# An antibody Fv against endoribonuclease YbeY

A threonine sits amid acidic residues in a loop of the target, endoribonuclease YbeY from Acidobacteriota. The starting antibody surrounds it with heavy-chain side chains, while the light chain reaches the neighbouring helices.

Target sequence: MIREAREIDFIWEAEEAEPPDSRVHEFVNDLFDRLNLDGAELSILVTRDDHMRELNATYRGKDRTTDVLSFPGGGPLPDGSHHLGDVVISHDQLVRQAAELGQSVARELRFLILHGVLHLLGHDHETDDGEMMALQSSLKRELATYFF

Starting design: VH: QVQLQQSDAELVKPGASVKISCKASGYTFTDYAIHWAKQKPEQGLEWIGYIDPSDGVTKYNEKFKGKATLTADKSSSTAYMQLNSLTSEDSAVYFCKRIKQGHWGQGTTLTVSS VL: DIQMTQSPASLSVSVGETVTITCRASENVVDFLAWYQQKQGKSPQLLVYAADYLADGVPSRFSGSGSGTQYSLKINSLQSEDFGSYYCQHSLGGTYTFGGGTRLEIK

Here is the predicted structure of the unmutated complex.
């Protein structure tokens, strides 16, 4: 599998906490291989609830926090690359959800990235016929080393 | 039992407007988005757009912006599609569809004739 | 815009045969590909979504496959109720584009 021309940025802004050994680059590359996304660009930001609330108010008109936001990029470029966009994750929600599920923070982080990537591909499980959740479930099983 | 009942066939003149209804029953109307599609005789299907009845948010196929307007009335559990400035190219069968499990209306035939 | 090219446009076959219908997208649709069946005078019905997931109640003789830009619907042991029109649809980018359709007729 050729992975040249991929750009995967992972930024951890929850400075009061140590980032986990999350295998994010490894995971995202395997995800993109499965999805046939050669030359894809993705940015992942883990930030605090107050920044998340600010983003949610600015871009969704809702003054509240959420666990993940997706900001689509420009799509396919003339050179054949694909700028998917940004996945922004609340650290506070990430830790809380991991605890509730009995999961490591690293596993929950990878799940939220998967969920965010599917949203960047233009899917919304709130308005579709179930295809986003079906693909998400399939990808979790096919990439089981990252989730189980 | 989930049912989407569409309004009757319409025969209209060019330049007019028409409003096609899609009345939902057998489920909570605001829980599911409604999609609309166009099918001309001997041609395929075209997606028009959707509406989320819970908050009125819509998304349109760019081809149908300005042509179609999607609305929903929570009190009557009815979605509507208005088509403006009708031409013979708008003659088609129009379907509404609820998301999840493929529930479709029966279709509404629109004929635009001078 | 992503163009969807469906082939063949029509097909004449007998009950019991195996049929394959193909759909080509002008760009990678990332498995966001559905198949619909439409019998004459009826509304479309979802058969396959997410490239290879069968919708509830669809017989196992139907199967979807493919990835990237090339997808297929296969019907094994064709039954009399399977005649009609078939459409692929991509949903990438939260927009929906149908293929031109395949008319499956009894021979």
């Amino acid at each position: 599998m050729i992975r040249e021309a991929r750009e995967i940025d992972f930024i951890w802004e929850a400075e009061e906490a140590e980032p986990p050994d999350s295998r994010v680059h490894e995971f995202v590359n395997d995800l993109f291989d499965r999805l046939n996304l050669d030359g894809a660009e993705l940015s992942i930001l883990v930030t605090r609830d107050d920044h998340m609330r600010e983003l949610n108010a600015t871009y969704r008109g809702k003054d509240r926090t959420t666990d993940v936001l997706s900001f689509p990029g420009g799509g396919p470029l003339p050179d054949g690359s694909h700028h998917l966009g940004d996945v922004v994750i609340s650290h506070d929600q990430l830790v809380r959800q991991a605890a509730e599920l009995g999961q490591s923070v690293a596993r929950e982080l990878r799940f939220l990235i998967l969920h965010g990537v599917l949203h960047l591909l233009g899917h919304d499980h709130e308005t579709d016929d179930g295809e986003m959740m079906a693909l998400q479930s399939s990808l979790k099983r096919e990439l089981a080393t990252y989730f189980f | 039992q989930v049912q989407l009942q569409q309004s009757d066939a319409e025969l209209v003149k060019p330049g007019a407007s028409v409003k096609i209804s899609c009345k939902a029953s057998g489920y909570t109307f605001t829980d599911y988005a409604i999609h609309w599609a166009k099918q001309k005789p001997e041609q395929g299907l075209e997606w028009i757009g959707y509406i989320d009845p819970s908050d009125g948010v819509t998304k349109y196929n760019e081809k149908f912006k300005g042509k179609a307007t999607l609305t929903a009335d929570k009190s009557s559990s009815t979605a509507y599609m208005q088509l403006n400035s009708l031409t013979s190219e708008d003659s088609a069968v129009y379907f509404c569809k609820r998301i999840k499990q493929g529930h479709w209306g029966q279709g509404t035939t629109l004929t635009v004739s001078s | 815009d992503i163009q969807m090219t469906q082939s063949p446009a029509s097909l004449s076959v007998s009950v019991g045969e195996t049929v394959t219908i193909t759909c080509r997208a002008s760009e990678n649709v990332v498995d966001f590909l559905a198949w619909y069946q439409q019998k004459q005078g009826k509304s479309p019905q979802l058969l396959v979504y997410a490239a290879d997931y069968l919708a509830d109640g669809v017989p196992s003789r139907f199967s979807g496959s493919g990835s990237g830009t090339q997808y297929s619907l296969k019907i094994n042991s064709l039954q009399s109720e399977d005649f009609g029109s078939y459409y692929c649809q991509h949903s990438l980018g939260g927009t929906y584009t149908f293929g031109g359709g395949t008319r499956l007729e009894i021979k």

All structures and outcomes here are computed, and none is measured experimentally. Numbering is sequential along each chain. Antibody residues are marked heavy-chain or light-chain, and each trial is compared with the running best, initially the starting design.

## The heavy chain and the acidic loop

Q: How would heavy-chain p.Gly102Leu change the interaction with the target?

A: It is predicted to weaken it. This CDR-H3 glycine only grazes target Asp129, and with leucine the model finds no reliable binding arrangement. The loop may need glycine's flexibility or small size. The starting design stays.

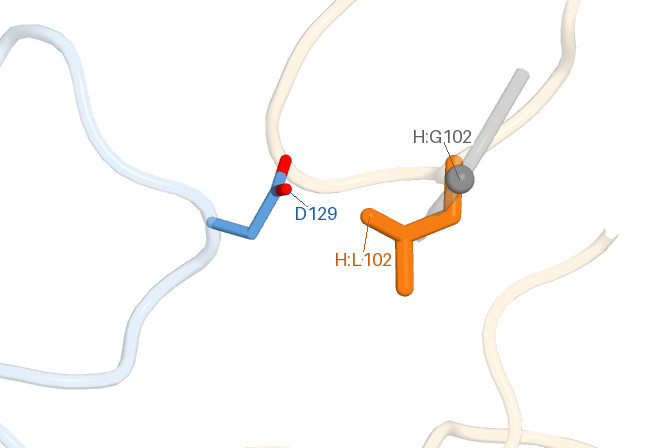
Heavy-chain p.Gly102Leu near target Asp129, with the old side chain gray, the new one orange and target residues blue. Dashes in these pictures mark polar contacts in a single prediction; the text follows the consensus of the predictions, so the two can differ.

Q: With heavy-chain p.Ile99Ser, would you call the result a stronger or weaker binder?

A: Stronger, by prediction. In CDR-H3, isoleucine rests against target Thr127 and Asp128, whereas serine touches only Thr127. Heavy-chain Lys100 moves its salt bridge from target Asp128 to Glu126, loses side-chain hydrogen bonds to the backbone of target His125 and Asp128, and gains a backbone-to-backbone bond with Asp128. A small polar residue may let the two loops settle together. This becomes the running best.

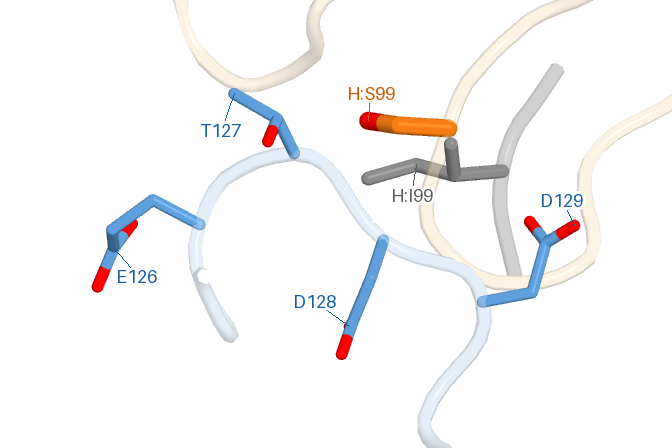
Heavy-chain p.Ile99Ser beside target Glu126, Thr127, Asp128 and Asp129.

Q: Is heavy-chain p.Ser99Thr a good or bad idea for binding?

A: A bad idea: predicted binding drops sharply. Serine lies against target Thr127, but threonine yields no trustworthy pose. Its extra methyl group might crowd the loop, although the larger isoleucine did fit, so size alone cannot explain this. Serine stays.

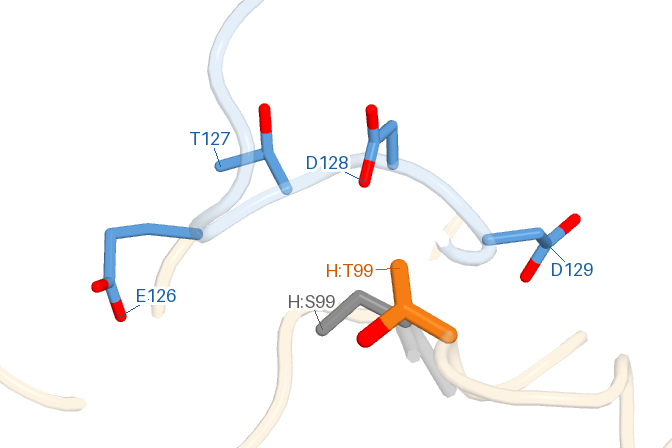
Heavy-chain p.Ser99Thr beside target Glu126, Thr127, Asp128 and Asp129.

Q: Does heavy-chain p.Tyr50Glu make a better or a worse binder?

A: A worse one, in the model. The CDR-H2 tyrosine presses against target Thr127, which glutamate hardly reaches. Losing the ring while adding negative charge beside an acidic loop probably accounts for this. Tyrosine stays.

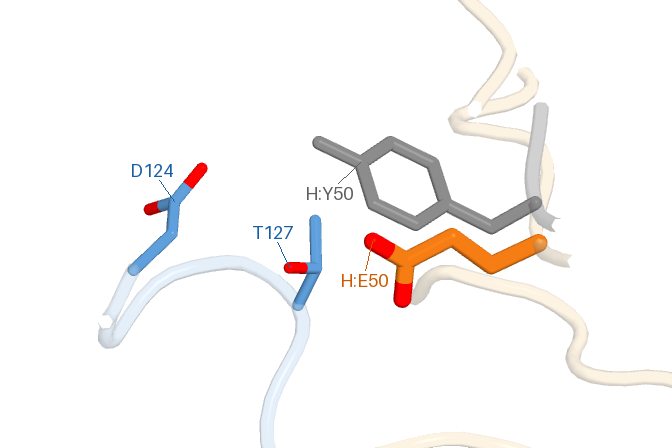
Heavy-chain p.Tyr50Glu near target Asp124 and Thr127.

Q: Does heavy-chain p.His35Phe weaken or strengthen the association?

A: It is expected to weaken it greatly. The CDR-H1 histidine hydrogen-bonds to the backbone of target Thr127. Phenylalanine touches that residue but cannot supply the bond, and light-chain Tyr36 also loses its hydrogen bond to target Asp129. The backbone here seems to need a polar partner, and histidine is kept.

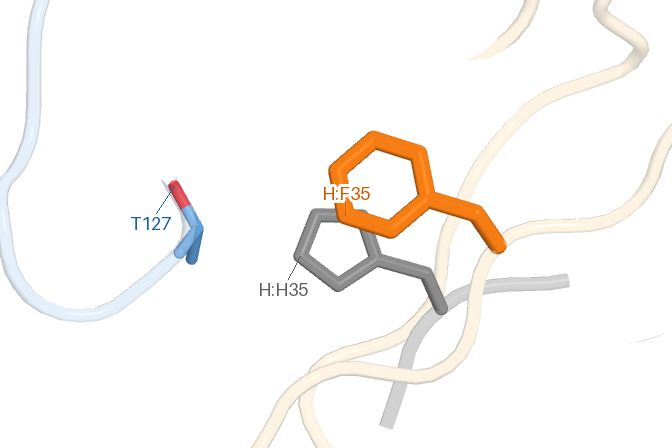
Heavy-chain p.His35Phe beside target Thr127.

## The light chain and the helices

Q: What is the verdict on light-chain p.Tyr96Arg?

A: Favourable: predicted binding improves. The CDR-L3 tyrosine only brushes target Thr127, Asp128 and Glu131, while arginine forms a salt bridge with Glu131. A positive charge plausibly suits these acidic surroundings. Arginine joins heavy-chain Ser99 in the running best.

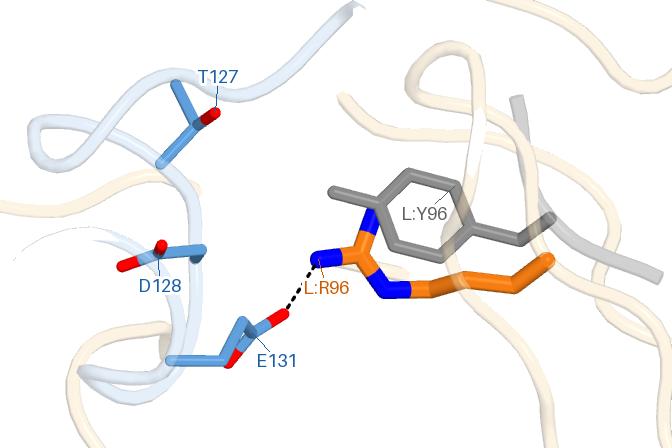
Light-chain p.Tyr96Arg near target Thr127, Asp128 and Glu131.

Q: How would light-chain p.Tyr53Phe change the interaction?

A: It likely would not, according to the prediction. The CDR-L2 tyrosine lies on target Ala134 and hydrogen-bonds to its backbone and to target Arg141. Phenylalanine gives up both bonds but rests on target Ala134 and Ser138, suggesting that the hydroxyl adds little. The running best keeps tyrosine.

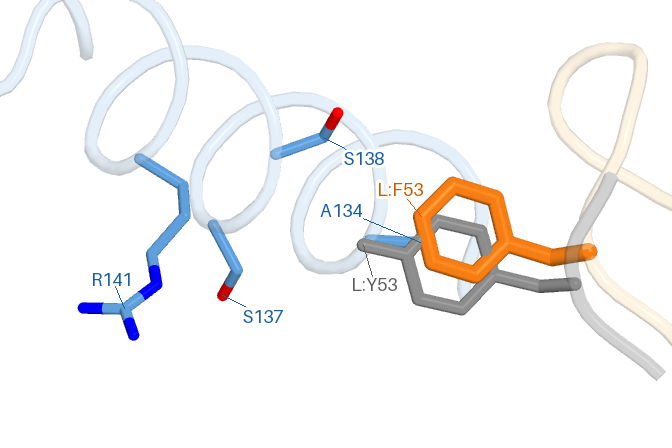
Light-chain p.Tyr53Phe near target Ala134, Ser137, Ser138 and Arg141.

Q: Would light-chain p.Gly93Val give a stronger or weaker binder?

A: A weaker one, as computed. Both residues make the same backbone-to-backbone hydrogen bond from CDR-L3 to target Leu121, so the contacts do not explain the drop. Valine might strain the turn. Glycine stays.

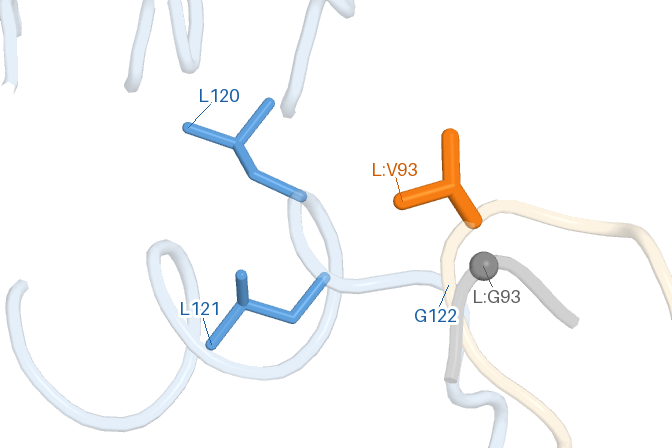
Light-chain p.Gly93Val near target Leu120, Leu121 and Gly122.

Q: Is light-chain p.Leu92Trp a good or bad idea?

A: A good idea: predicted affinity rises. Both CDR-L3 side chains lean on target Leu121, but tryptophan's broad ring may cover this hydrophobic spot more fully.

Other contacts shift too. Heavy-chain Lys59 gains a hydrogen bond to the backbone of target Gly122, and light-chain Tyr53 gains one to target Ser138. Light-chain Asn28 trades its bonds to the backbone of target Leu35 and Asn36 for simple contact with Asn36, and light-chain Gly93 loses its bond to target Leu121. Tryptophan is carried forward.

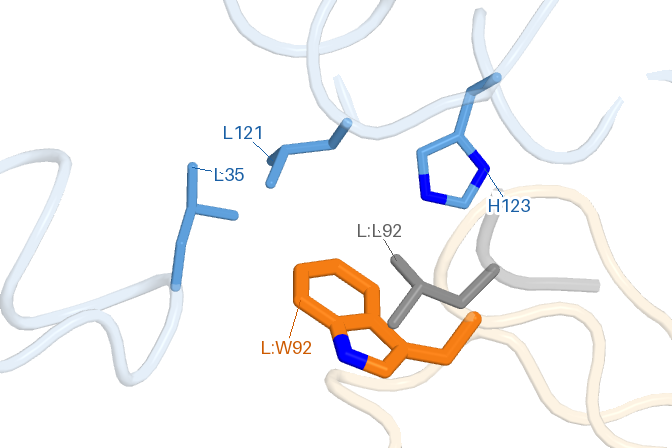
Light-chain p.Leu92Trp near target Leu35, Leu121 and His123.

Q: With light-chain Trp92 in place, does light-chain p.Tyr53Phe make a better or a worse binder?

A: Neither; predicted binding stays comparable. Phenylalanine remains on target Ala134 but loses tyrosine's hydrogen bonds to that residue's backbone and to target Ser138. Elsewhere, heavy-chain Asp52 gains a salt bridge with target Lys62. The hydroxyl again looks dispensable, though the running best retains it.

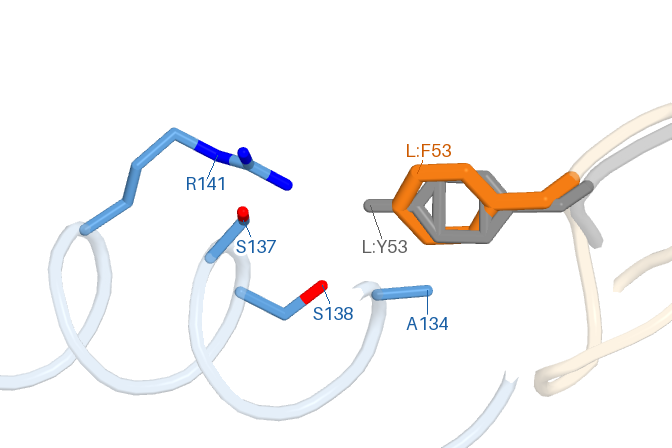
Light-chain p.Tyr53Phe near target Ala134, Ser137, Ser138 and Arg141.

## The acidic loop and its surroundings

Q: Does heavy-chain p.Ser99Met weaken or strengthen the association?

A: It weakens it considerably in the model. Methionine extends serine's contact with target Thr127 to include Glu126, but heavy-chain Lys100 loses both its packing and its salt bridge with that glutamate. The longer side chain appears to displace a useful neighbour. Serine stays.

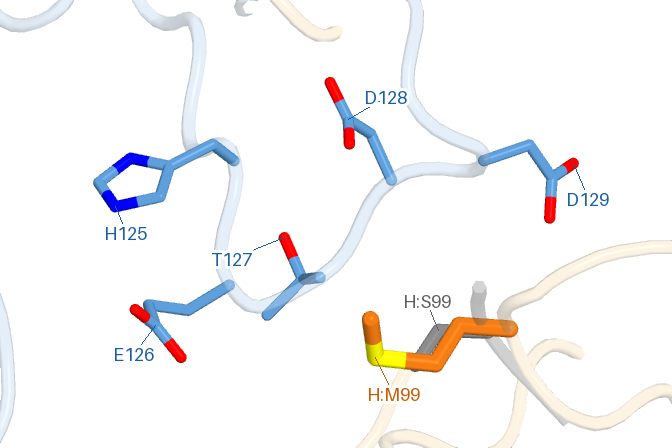
Heavy-chain p.Ser99Met beside the target loop from His125 to Asp129.

Q: What is the verdict on light-chain p.Arg96Lys?

A: Neutral, with predicted binding about the same. Arginine's salt bridge to target Glu131 disappears, and lysine merely skims target Asp129 and Glu131. Positive charge in this area may therefore matter more than that particular bridge. Arginine is retained.

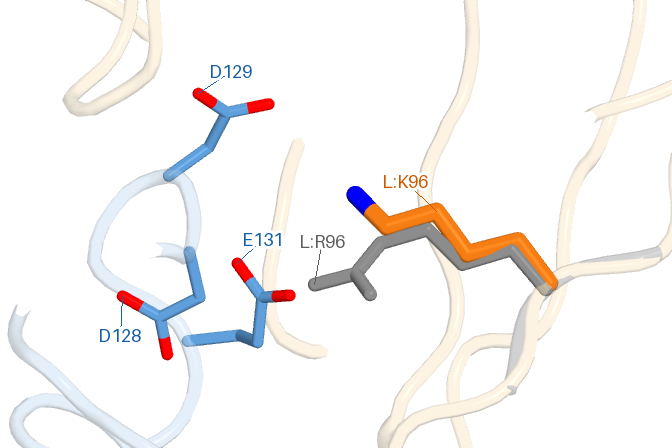
Light-chain p.Arg96Lys near target Asp128, Asp129 and Glu131.

Q: How would heavy-chain p.Ser54Gly change the interaction?

A: Little change is expected. Neither residue at this CDR-H2 position keeps a lasting contact with the target, so there seems little to gain or lose. The running best stands.

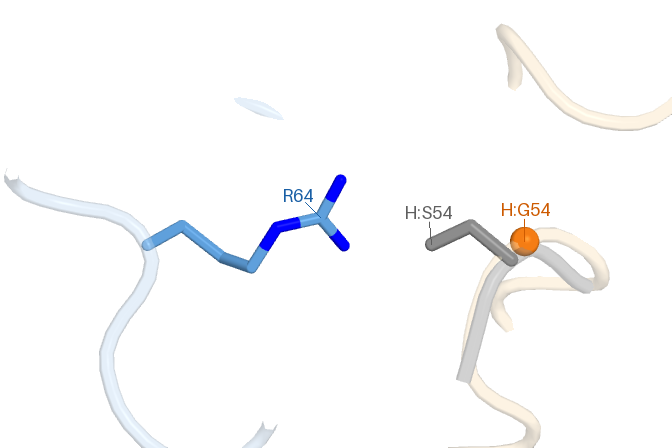
Heavy-chain p.Ser54Gly shown with target Arg64.

Q: Would heavy-chain p.Ser99Lys give a stronger or weaker binder?

A: A much weaker one, by prediction. Serine's contact with target Thr127 gives way to a complex the model cannot place with confidence. Despite the acidic neighbours, a long charged side chain apparently fits poorly here. Serine stays.

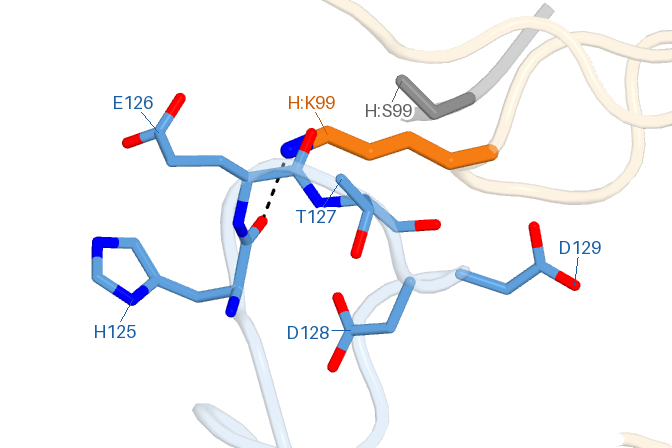
Heavy-chain p.Ser99Lys beside the target loop from His125 to Asp129.

## The overall best design

The best design carries heavy-chain p.Ile99Ser and light-chain p.Leu92Trp/p.Tyr96Arg. It is predicted to bind far better than the starting design, with a confidently modelled interface.

Final design: VH: QVQLQQSDAELVKPGASVKISCKASGYTFTDYAIHWAKQKPEQGLEWIGYIDPSDGVTKYNEKFKGKATLTADKSSSTAYMQLNSLTSEDSAVYFCKRSKQGHWGQGTTLTVSS VL: DIQMTQSPASLSVSVGETVTITCRASENVVDFLAWYQQKQGKSPQLLVYAADYLADGVPSRFSGSGSGTQYSLKINSLQSEDFGSYYCQHSWGGTRTFGGGTRLEIK

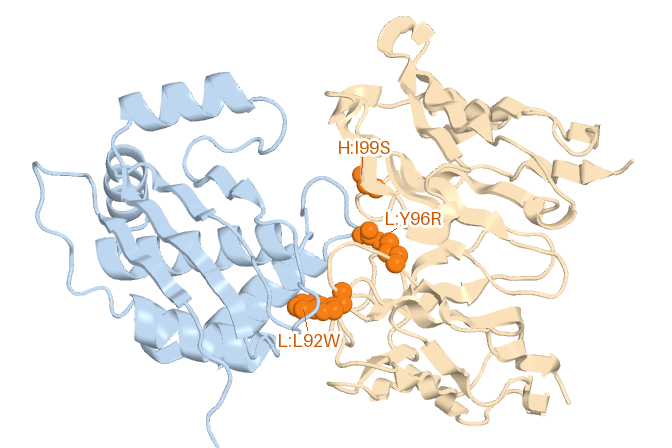
The whole final complex, with the target pale blue, the binder pale orange and the side chains that differ from the start as orange spheres.

## What this target wants from a binder

Around target Thr127, the predictions favour a hydrogen-bonding histidine at heavy-chain 35, tyrosine's ring at heavy-chain 50 and a small serine at heavy-chain 99. The acidic residues are met by positive charges: heavy-chain Lys97 pairs with target Asp129, heavy-chain Lys100 with target Glu126, and light-chain Arg96 with target Glu131, where lysine does about as well.

On the helices, the predictions favour tryptophan at light-chain 92 against target Leu121 and accept either tyrosine or phenylalanine at light-chain 53 against target Ala134. Light-chain Val30, Asp31, Phe32 and Tyr49 also contact the helices, but remain untested.

The predictions argue against threonine, methionine or lysine at heavy-chain 99, phenylalanine at heavy-chain 35, glutamate at heavy-chain 50, and bulky hydrophobic replacements for heavy-chain Gly102 or light-chain Gly93.